# Antibody substitutions at a helix and strand surface of a UPF0102 protein

A single helical lysine of the target met all three heavy-chain binding loops of the starting antibody Fv. The target was UPF0102 protein SAMN02745196_00321, and the site ran from that helix through a loop to neighbouring strands. Every structure here was modelled, and every verdict on binding is a prediction from scoring the modelled interface, not a measurement.

Target sequence: MKCFNKSIGSYGEDLAENYLRNLGYIILDKNFRCNLGEIDLVCKYKDIICFIEVKSRFSNNFGYPCESIGIAKQNQLIRLSKYYITKFNLRNFNCRFDALEVSFDMNYSTPIINFIQDAFRLY

Starting design: VH: EVQLLQSGAELVRPGALVKLSCKASGFSLLYFTMHWVKQRPEQGLEWFGWINSLLDDIIYDPKFQGKASITADTSSNTAYLQLSSLTSEDTAVYYCAGDGVIGPPSTYWGQGTSVTVSS VL: DVLMTQTPLSLPVSLGDQASISCRSSQSLVNRVGVNLLEWYLQKPGQSPKLLIYKASNRYSGVPDRFSGSGSGTDFTLKISRVEAEDLGVYYCFQDLHDPYTFGGGTKLEIK

A model of the two together, with the target as the first chain:
């Protein structure tokens, strides 16, 4: 962690982006903001538009469970997805809401990525 | 089950104002885009606007701006089309169409409302 | 406005014939990720329009496989491999990439 000057959140998002590219995801936008809030990553994977919440966590605790996306955030992401799809003419694409957690542990040099596809459903 | 139920036929005089309704059931207007389409007798379809309550946004074809006023009341799940300064050119069937935007098409059409402008 | 030109305006056929309807747009209908935002609708007499094809070539749920859409950019085609009586009506192409959204003028499919 102390080997770089970026915030843990910014570094976590860089790692998420690289991880997703290696899986064949195309990054459409990152840190997209509008009056409805913010989307961490918007990607295309085949014919699916993926709206990805990235969480960067620093854990000194044993066995930290992956945090689910709360109902309020789910509703926000649903609204943002419709805004994004409308704004960028992506009508009638399937979409998916994903969670990606980057866990930093000072006892190990390599962060752990937990990518949860389809973390919640539209409707 | 999803339905769009439009208000009944209107017979109105030139220069008058009419307000048409389109009530949605089976989905929330907050999350759907509502489109309005005009069809004159024995003529083609003409899109003229949409309202998106989530984006708080309304788009009109410029040719209909000033003629048409599109609104929605998400608490009653009803979209409205108000037509003003009516002329014979406004005699048509007016359709509402709901669009979920995301995923496979979830496009639903109302049955249409006939508006007849006669002297 | 994007002009959507359909040909022919009227298409008389015998049942079982193949039918082909053309739609040409004045601007490209390709969006930022390479997908054509072109739809085909059928309006039967006395009914609301019904979606047949979206994204130029995808059949909507419940649409028979005798309907197929093709084309890209500015030139699009709807084909019906074997016309049945329930296919009669007016066909419209529609673009929803450019504001304002526009329909083609329609093609009436009718029996000879």
């Amino acid at each position: 962690m102390k080997c770089f000057n970026k915030s843990i959140g910014s570094y976590g998002e860089d790692l998420a982006e690289n991880y997703l590219r290696n899986l064949g995801y195309i990054i459409l936008d990152k840190n997209f903001r509008c009056n409805l809030g913010e989307i961490d990553l918007v990607c295309k994977y085949k014919d699916i538009i993926c709206f990805i919440e990235v969480k960067s966590r620093f854990s000194n605790n044993f066995g930290y469970p992956c945090e689910s996306i709360g109902i309020a955030k789910q509703n926000q992401l649903i609204r943002l997805s419709k805004y994004y799809i409308t704004k960028f003419n992506l009508r009638n694409f399937n979409c998916r809401f994903d969670a990606l957690e980057v866990s930093f542990d000072m006892n190990y040099s390599t962060p752990i990525i937990n990518f949860i596809q389809d973390a919640f459903r539209l409707y | 089950e999803v339905q769009l139920l439009q208000s009944g036929a209107e017979l109105v005089r030139p220069g008058a104002l009419v307000k048409l309704s389109c009530k949605a059931s089976g989905f929330s207007l907050l999350y759907f885009t509502m489109h309005w389409v005009k069809q004159r007798p024995e003529q083609g379809l003409e899109w003229f606007g949409w309202i998106n309550s989530l984006l708080d946004d309304i788009i009109y074809d410029p040719k209909f701006q000033g003629k048409a006023s599109i609104t929605a009341d998400t608490s009653s799940n009803t979209a409205y089309l108000q037509l003003s300064s009516l002329t014979s050119e406004d005699t048509a069937v007016y359709y509402c169409a709901g669009d979920g935007v995301i995923g496979p098409p979830s496009t639903y059409w109302g049955q249409g409302t006939s508006v007849t402008v006669s002297s | 406005d994007v002009l959507m030109t359909q040909t022919p305006l009227s298409l008389p056929v015998s049942l079982g014939d193949q039918a082909s309807i053309s739609c040409r747009s004045s601007q490209s209908l390709v969006n930022r990720v390479g997908v054509n935002l072109l739809e085909w609708y059928l309006q039967k007499p006395g009914q609301s329009p019904k979606l047949l094809i979206y994204k130029a070539s995808n059949r909507y749920s419940g649409v028979p496989d005798r309907f197929s859409g093709s084309g890209s950019g500015t030139d699009f085609t709807l084909k019906i491999s074997r016309v049945e009586a329930e296919d009669l009506g007016v066909y419209y192409c529609f673009q929803d990439l450019h504001d304002p959204y526009t329909f083609g003028g329609g093609t009436k499919l009718e029996i000879k």

Residues are numbered sequentially along each chain, not by an antibody convention.

## The helix and the adjoining strands

The first mutant combined heavy-chain Tyr31 to Asp and Pro105 to Glu with light-chain Arg32 to Pro and Val33 to Ala. On the target, the Tyr31 backbone had hydrogen-bonded to Lys82, Pro105 had rested on Asn92 and Arg32 on Phe88, and Val33 had sat among Leu28, Lys44, Leu90 and Phe93. The mutant ranked lower than the start and gave no reliable pose. Alanine may have underfilled the largely nonpolar Val33 pocket, but no substitution was isolated.

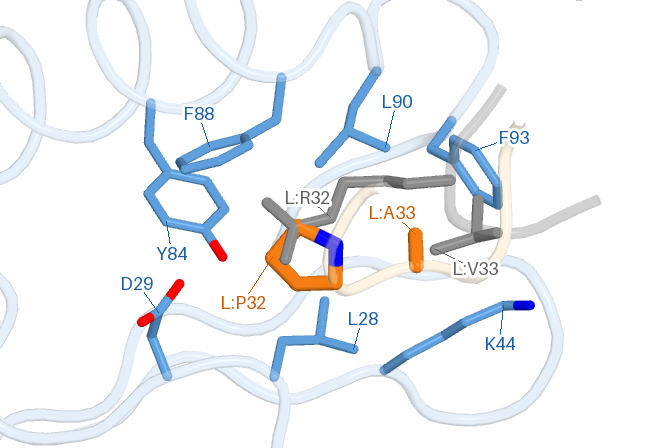
Light-chain Val33 to Ala and Arg32 to Pro near target Leu28, Phe88 and Phe93, with old side chains gray, new ones orange and target residues blue. Each close-up shows one of several predicted models, with close polar atoms joined by dashes; the description keeps to bonds found in a majority of the models.

Heavy-chain Leu55 to His was paired with light-chain Val35 to Ala. The leucine had lain against target Tyr83 and Thr86, and the valine against target Phe93. Together they were predicted to weaken binding, and the complex could not be modelled with confidence. Each replaced a branched hydrocarbon beside an aromatic ring, so poorer nonpolar packing was a plausible cause.

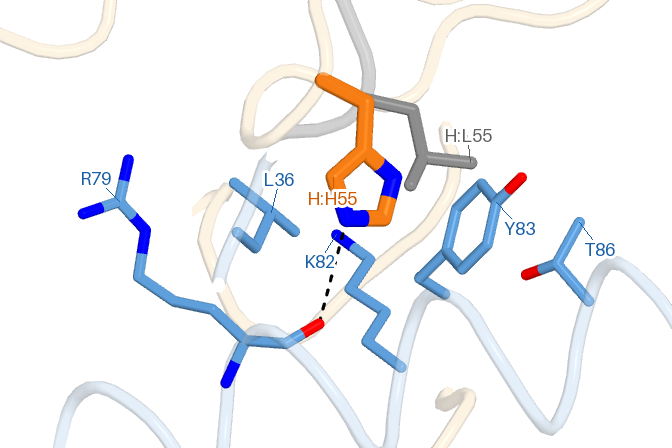
Heavy-chain Leu55 to His near target Leu36, Tyr83 and Thr86.

Heavy-chain Leu54 to Asn and Asp99 to Tyr altered a residue lying on target Arg79 and Lys82 and another salt-bridged to target Arg91. This mutant was inferior by the score, with an uncertain pose. Tyrosine could not keep the salt bridge, although the asparagine may also have contributed.

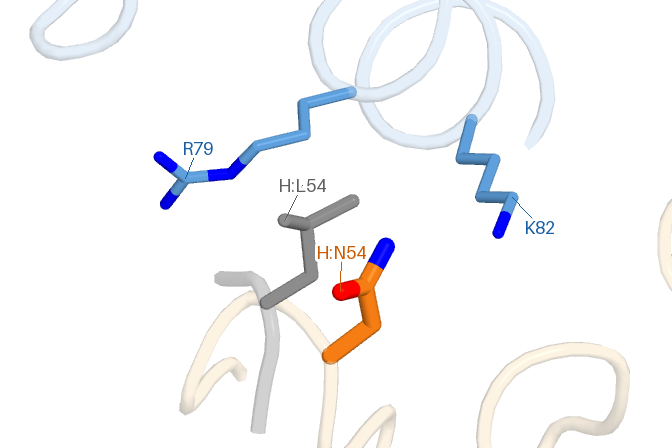
Heavy-chain Leu54 to Asn beside target Arg79 and Lys82.

Another mutant carried heavy-chain Tyr31 to His and Val101 to Phe with light-chain Arg32 to Lys and Val33 to Pro. Val101 had touched target Ile85 and shared a backbone hydrogen bond with target Asn92; the others had contacted target Lys82, Phe88 and the pocket at Leu90. The set was predicted to be harmful, and no dependable pose emerged. Phenylalanine may have crowded the helix, or proline distorted the light-chain loop.

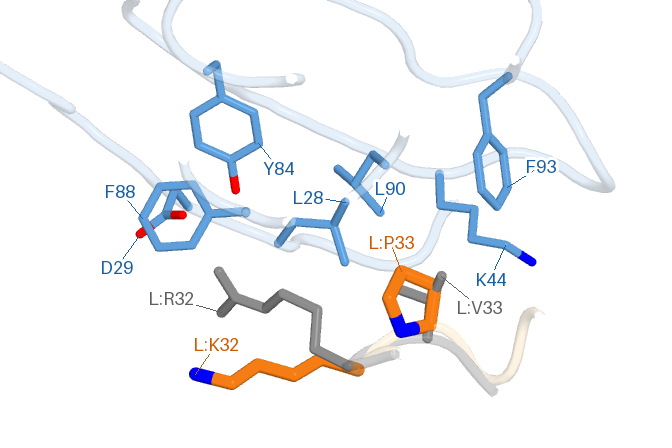
Light-chain Arg32 to Lys and Val33 to Pro near target Asp29, Phe88 and Leu90, with the mutant superimposed on the earlier pose.

Heavy-chain Phe32 to Ile, Ile102 to His and Gly103 to Asn were tested with light-chain Val35 to Asn. Phe32 had lacked a steady contact, whereas Ile102 had nestled among target Lys82, Ile85, Cys95 and Leu122. Target Phe93 had made a backbone hydrogen bond with Gly103 and touched Val35. The mutant ranked lower, its placement unresolved. Polar groups probably suited these close, mostly nonpolar contacts poorly.

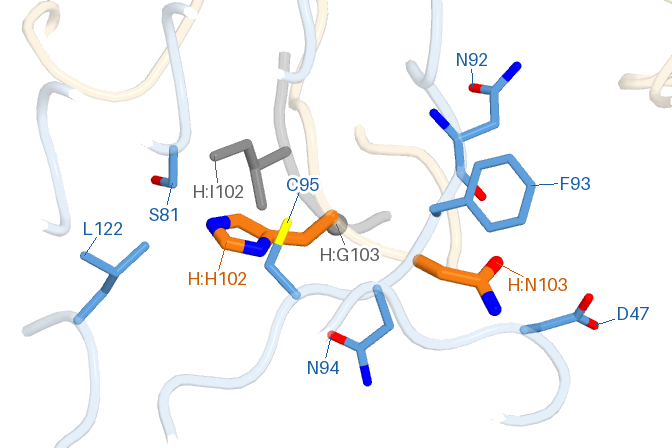
Heavy-chain Ile102 to His and Gly103 to Asn near target Phe93, Cys95 and Leu122.

Light-chain Arg32 to Ile, made alone, replaced the side chain lying on target Phe88. It was predicted to weaken binding and yielded no trustworthy pose, leaving the start as the best design so far. Hydrophobicity alone seemed insufficient here. Arginine's long side chain can lie along a ring while reaching polar neighbours such as target Asp29.

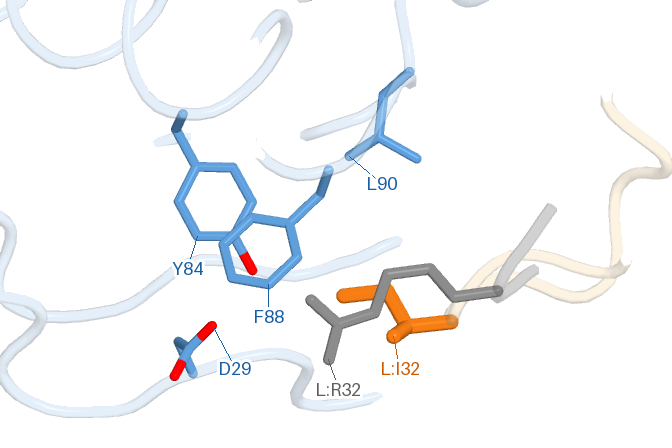
Light-chain Arg32 to Ile near target Asp29, Tyr84 and Phe88.

## The basic face of the helix and the Arg91–Asn92 loop

Heavy-chain Leu54 to Asp was combined with light-chain Asp96 to Gly. The leucine had rested on target Arg79 and Lys82, and the aspartate had formed a salt bridge with target Arg91. The pair was predicted to strengthen binding and became the best design so far.

Asp54 formed a salt bridge with Lys82 and a backbone hydrogen bond to Arg79, while Gly96 only grazed target Asn89 and Arg91. The heavy-chain Leu30 and Phe32 backbones gained hydrogen bonds to Lys82, and Tyr31 reached target Leu122. Heavy-chain Val101 lost its bond to target Asn92, and Ile102 withdrew from target Ile85 and Cys95. An acid facing two basic residues was the likeliest benefit, though the glycine's share was unknown.

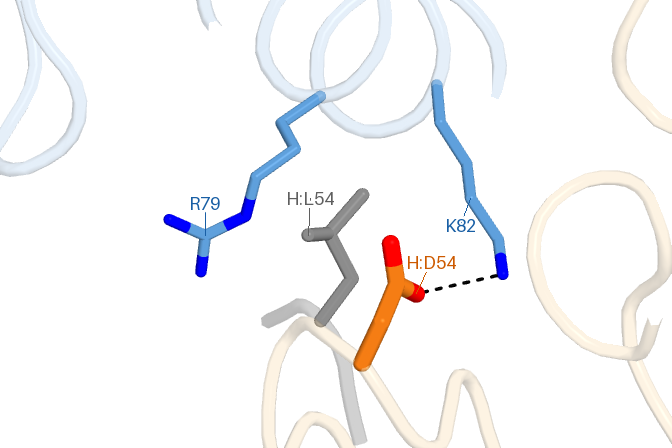
Heavy-chain Leu54 to Asp beside target Arg79 and Lys82.

Heavy-chain Tyr31 to Asp was then tested alone, removing a ring that now lay on target Ile78 and Leu122. The mutant ranked about level with the best design so far and was not retained. Asp31 paired with target Lys82, Asp54 gained a salt bridge to target Arg79, and heavy-chain Ile102 regained target Cys95. However, heavy-chain Phe32 and Asn52 lost contacts with the helix. The added charge pairing apparently just offset these losses and the missing ring.

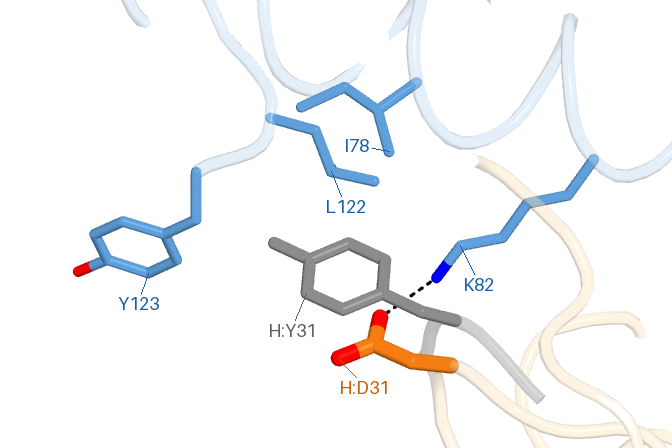
Heavy-chain Tyr31 to Asp near target Ile78, Lys82 and Leu122.

Light-chain Lys55 to Arg changed a residue that paired with target Asp47, hydrogen-bonded to the Asn92 backbone and lay against Asn92 and Phe93. The substitution was predicted to be harmless but offered no advantage, so lysine stayed. Arginine reproduced every contact, suggesting that either long, positive side chain could serve.

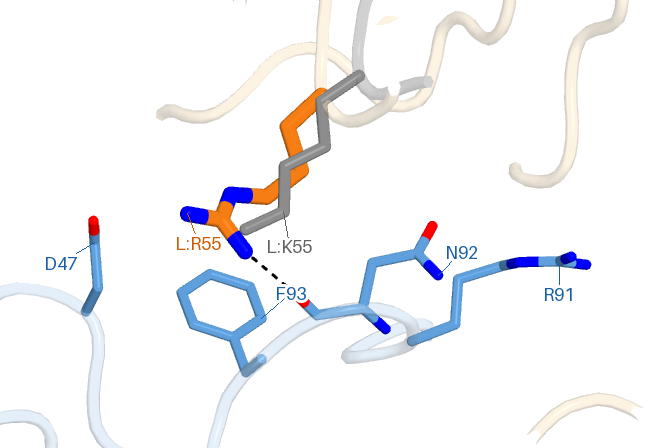
Light-chain Lys55 to Arg near target Asp47, Asn92 and Phe93.

Heavy-chain Leu29 to Gln affected a residue that had engaged target Lys82 only through a backbone hydrogen bond. By the score it was inferior, and its pose was unreliable. The contacts did not explain this; the leucine may have supported the loop's shape from within.

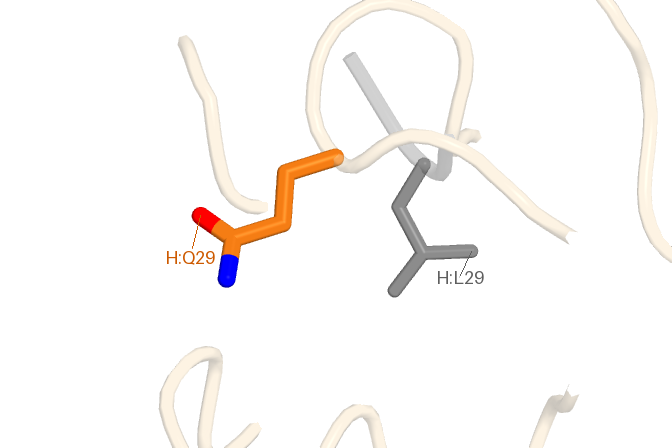
Heavy-chain Leu29 to Gln, with no target residue close enough to be drawn.

Heavy-chain Asn52 to Leu removed an amide that had touched target Lys82 and hydrogen-bonded to target Thr86. This mutant ranked higher and became the best design so far. Leu52 itself scarcely reached either residue. Nearby, Asp54 gained packing and a salt bridge with target Arg79, and heavy-chain Ile102 recovered target Cys95. Heavy-chain Tyr31 lost target Leu122, Ile102 lost target Ile78, and Phe32 lost its bond to Lys82. The benefit was probably indirect, arising from a reseating of the loops.

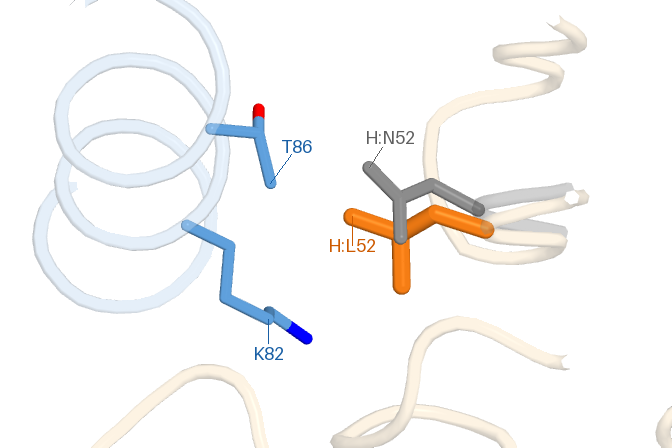
Heavy-chain Asn52 to Leu beside target Lys82 and Thr86.

Heavy-chain Asp54 to Glu lengthened the acid that bridged target Arg79 and Lys82. The substitution was predicted to be harmful and was dropped. Glu54 touched both residues but kept only the Lys82 salt bridge, and the backbone bond to Arg79 disappeared. Heavy-chain Leu30 also lost its bond to Lys82, although Ile102 regained target Ile85. The charge was unchanged, so aspartate's shorter reach probably fitted this pair better.

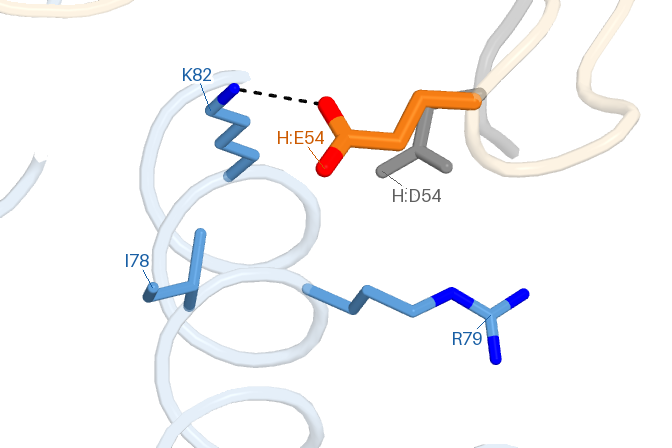
Heavy-chain Asp54 to Glu near target Ile78, Arg79 and Lys82.

## The nonpolar patches and their charged borders

Heavy-chain Tyr31 to Phe, Gly100 to Lys and Thr107 to Asn were introduced with light-chain Tyr101 to Phe. Tyr31 had only brushed target Ile78, Lys82 and Leu122. Gly100 had grazed target Arg91, Tyr101 had grazed Asn89 and Arg91, and Thr107 had made no lasting contact. The mutant was superior by the score, and all four substitutions entered the best design so far.

Phe31 settled onto Ile78, Lys82 and Leu122, and heavy-chain Ile102 again met target Ile85. Lys100 remained marginal, while Asn107 and Phe101 had no steady target contact. Closer packing by a ring without a hydroxyl was the most evident explanation, but it was not tested separately.

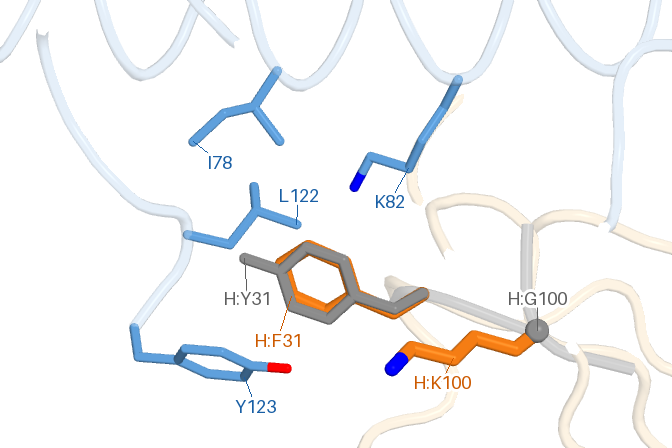
Heavy-chain Tyr31 to Phe and Gly100 to Lys, with target Ile78, Lys82, Leu122 and Tyr123.

Heavy-chain Asp54 to Ser and light-chain Val35 to Phe altered the partner of target Arg79 and Lys82 and a residue resting on target Phe93. They were predicted to weaken binding greatly. Ser54 offered only a hydrogen bond to Lys82. Phe35 still touched Phe93, but light-chain Lys55 no longer did, and heavy-chain Phe31 left target Ile78. Losing both salt bridges was probably costly, and the larger ring may have displaced Lys55.

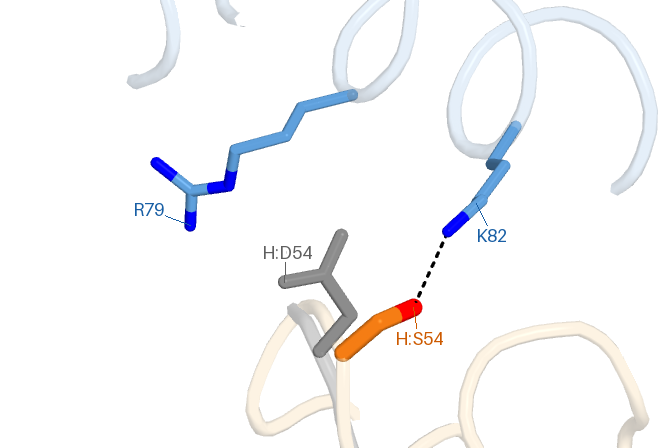
Heavy-chain Asp54 to Ser beside target Arg79 and Lys82.

Heavy-chain Leu55 to Trp, Val101 to Asp and Pro105 to Leu accompanied light-chain Val33 to Leu. On the target, Leu55 had covered Leu36, Arg79, Lys82 and Tyr83, and Val101 had covered Lys82, Ile85 and Thr86. Pro105 had touched Asn92, and Val33 had filled its pocket. The mutant ranked far lower, and no credible pose was obtained. Extra bulk at snug positions, or a charge against Ile85, could each have been responsible.

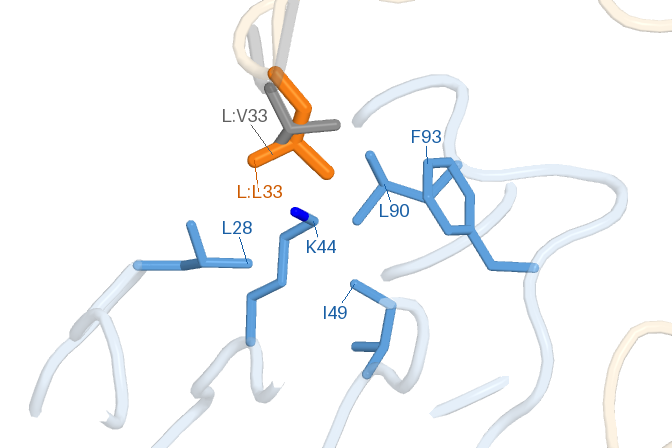
Light-chain Val33 to Leu among target Leu28, Lys44, Ile49, Leu90 and Phe93.

Light-chain Val33 to Glu, on its own, placed an acid where valine had contacted target Leu28, Lys44, Leu90 and Phe93. It was predicted to be very harmful. Glu33 formed a salt bridge with Lys44, and heavy-chain Asp99 gained a backbone bond to target Arg91, but the pocket packing vanished. Light-chain Arg32 also lost its bond to the Leu28 backbone, and heavy-chain Phe31 left target Ile78. The ion pair apparently could not repay the loss of nonpolar burial.

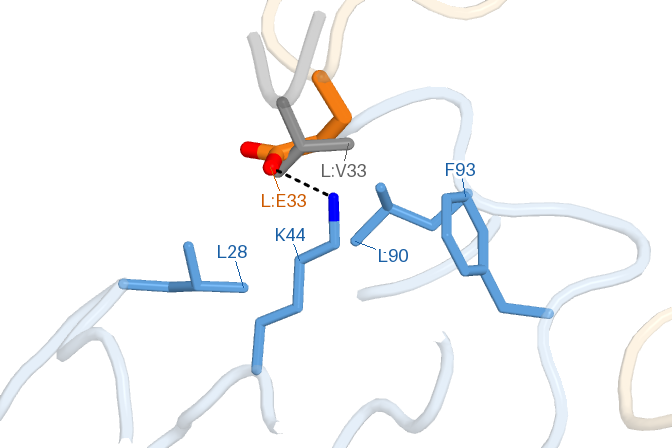
Light-chain Val33 to Glu among target Leu28, Lys44, Leu90 and Phe93.

Heavy-chain Leu52 to Met, Leu55 to Arg and Pro105 to Ser were combined with light-chain Leu37 to Met. Leu52 had skimmed target Lys82 and Thr86, and Leu55 had covered the patch around target Tyr83. Pro105 and Leu37 had rested on target Asn92 and Asn89, respectively. The result was far inferior by the score.

Met52 lay on Lys82 and Ser105 kept Asn92, but Met37 made only glancing contacts and Arg55 made no steady ones. Heavy-chain Phe31 lost target Ile78 and Lys82, and Asp54 lost its backbone bond to target Arg79. Arginine was the chief suspect, since it gave up the packing and brought positive charge to an already basic surface.

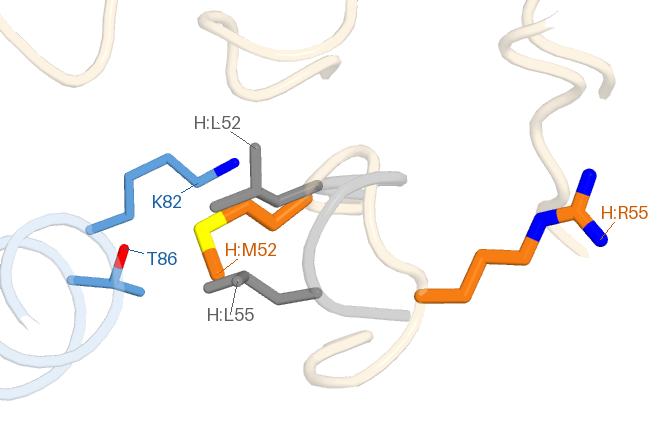
Heavy-chain Leu55 to Arg and Leu52 to Met near target Lys82 and Thr86, with the old binder superimposed on the new pose.

## The complete interface

The best design overall carried heavy-chain Tyr31 to Phe, Asn52 to Leu, Leu54 to Asp, Gly100 to Lys and Thr107 to Asn, with light-chain Asp96 to Gly and Tyr101 to Phe. It ranked far higher than the start, and its interface was modelled with confidence.

Final design: VH: EVQLLQSGAELVRPGALVKLSCKASGFSLLFFTMHWVKQRPEQGLEWFGWILSDLDDIIYDPKFQGKASITADTSSNTAYLQLSSLTSEDTAVYYCAGDKVIGPPSNYWGQGTSVTVSS VL: DVLMTQTPLSLPVSLGDQASISCRSSQSLVNRVGVNLLEWYLQKPGQSPKLLIYKASNRYSGVPDRFSGSGSGTDFTLKISRVEAEDLGVYYCFQGLHDPFTFGGGTKLEIK

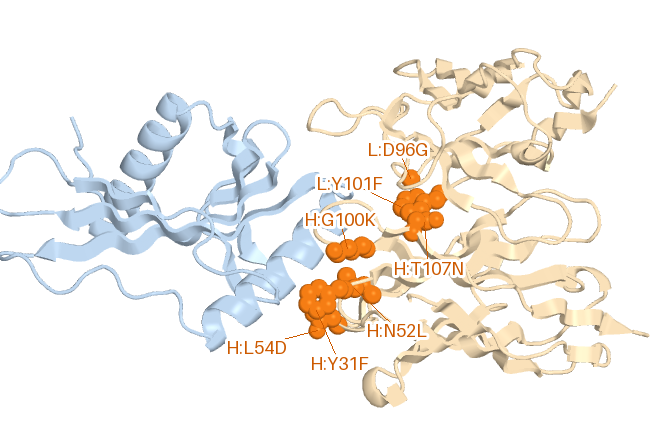
The final complex, with the target pale blue, the binder pale orange and side chains that differ from the start shown as orange spheres.

On the helix, the predictions favored a short acid at heavy-chain position 54, paired with target Arg79 and Lys82. Around it they favored nonpolar side chains: heavy-chain Phe31 on target Ile78 and Leu122, Leu55 on Leu36 and Tyr83, Val101 on Ile85, and Ile102 on Ile85, Cys95 and Leu122. Leucine was preferred to asparagine at heavy-chain position 52, despite little direct contact.

On the strands, they favored compact hydrocarbons at light-chain positions 33 and 35 against target Phe93, whose backbone bonded to heavy-chain Gly103. Light-chain position 55 accepted lysine or arginine. Light-chain Arg32 appeared worth keeping: in the final model it lay on target Phe88, paired with Asp29, and hydrogen-bonded to Tyr84 and the Leu28 backbone.

Single substitutions argued against a longer acid at heavy-chain position 54, glutamine at heavy-chain 29, isoleucine at light-chain 32 and, most strongly, an acid at light-chain 33. Combined mutants gave weaker grounds for avoiding polar or bulky replacements at heavy-chain 55, 101 and 102. Overall, the predictions favored a salt bridge where its geometry fitted the basic helix, and disfavored one that displaced the packing in the nonpolar pocket.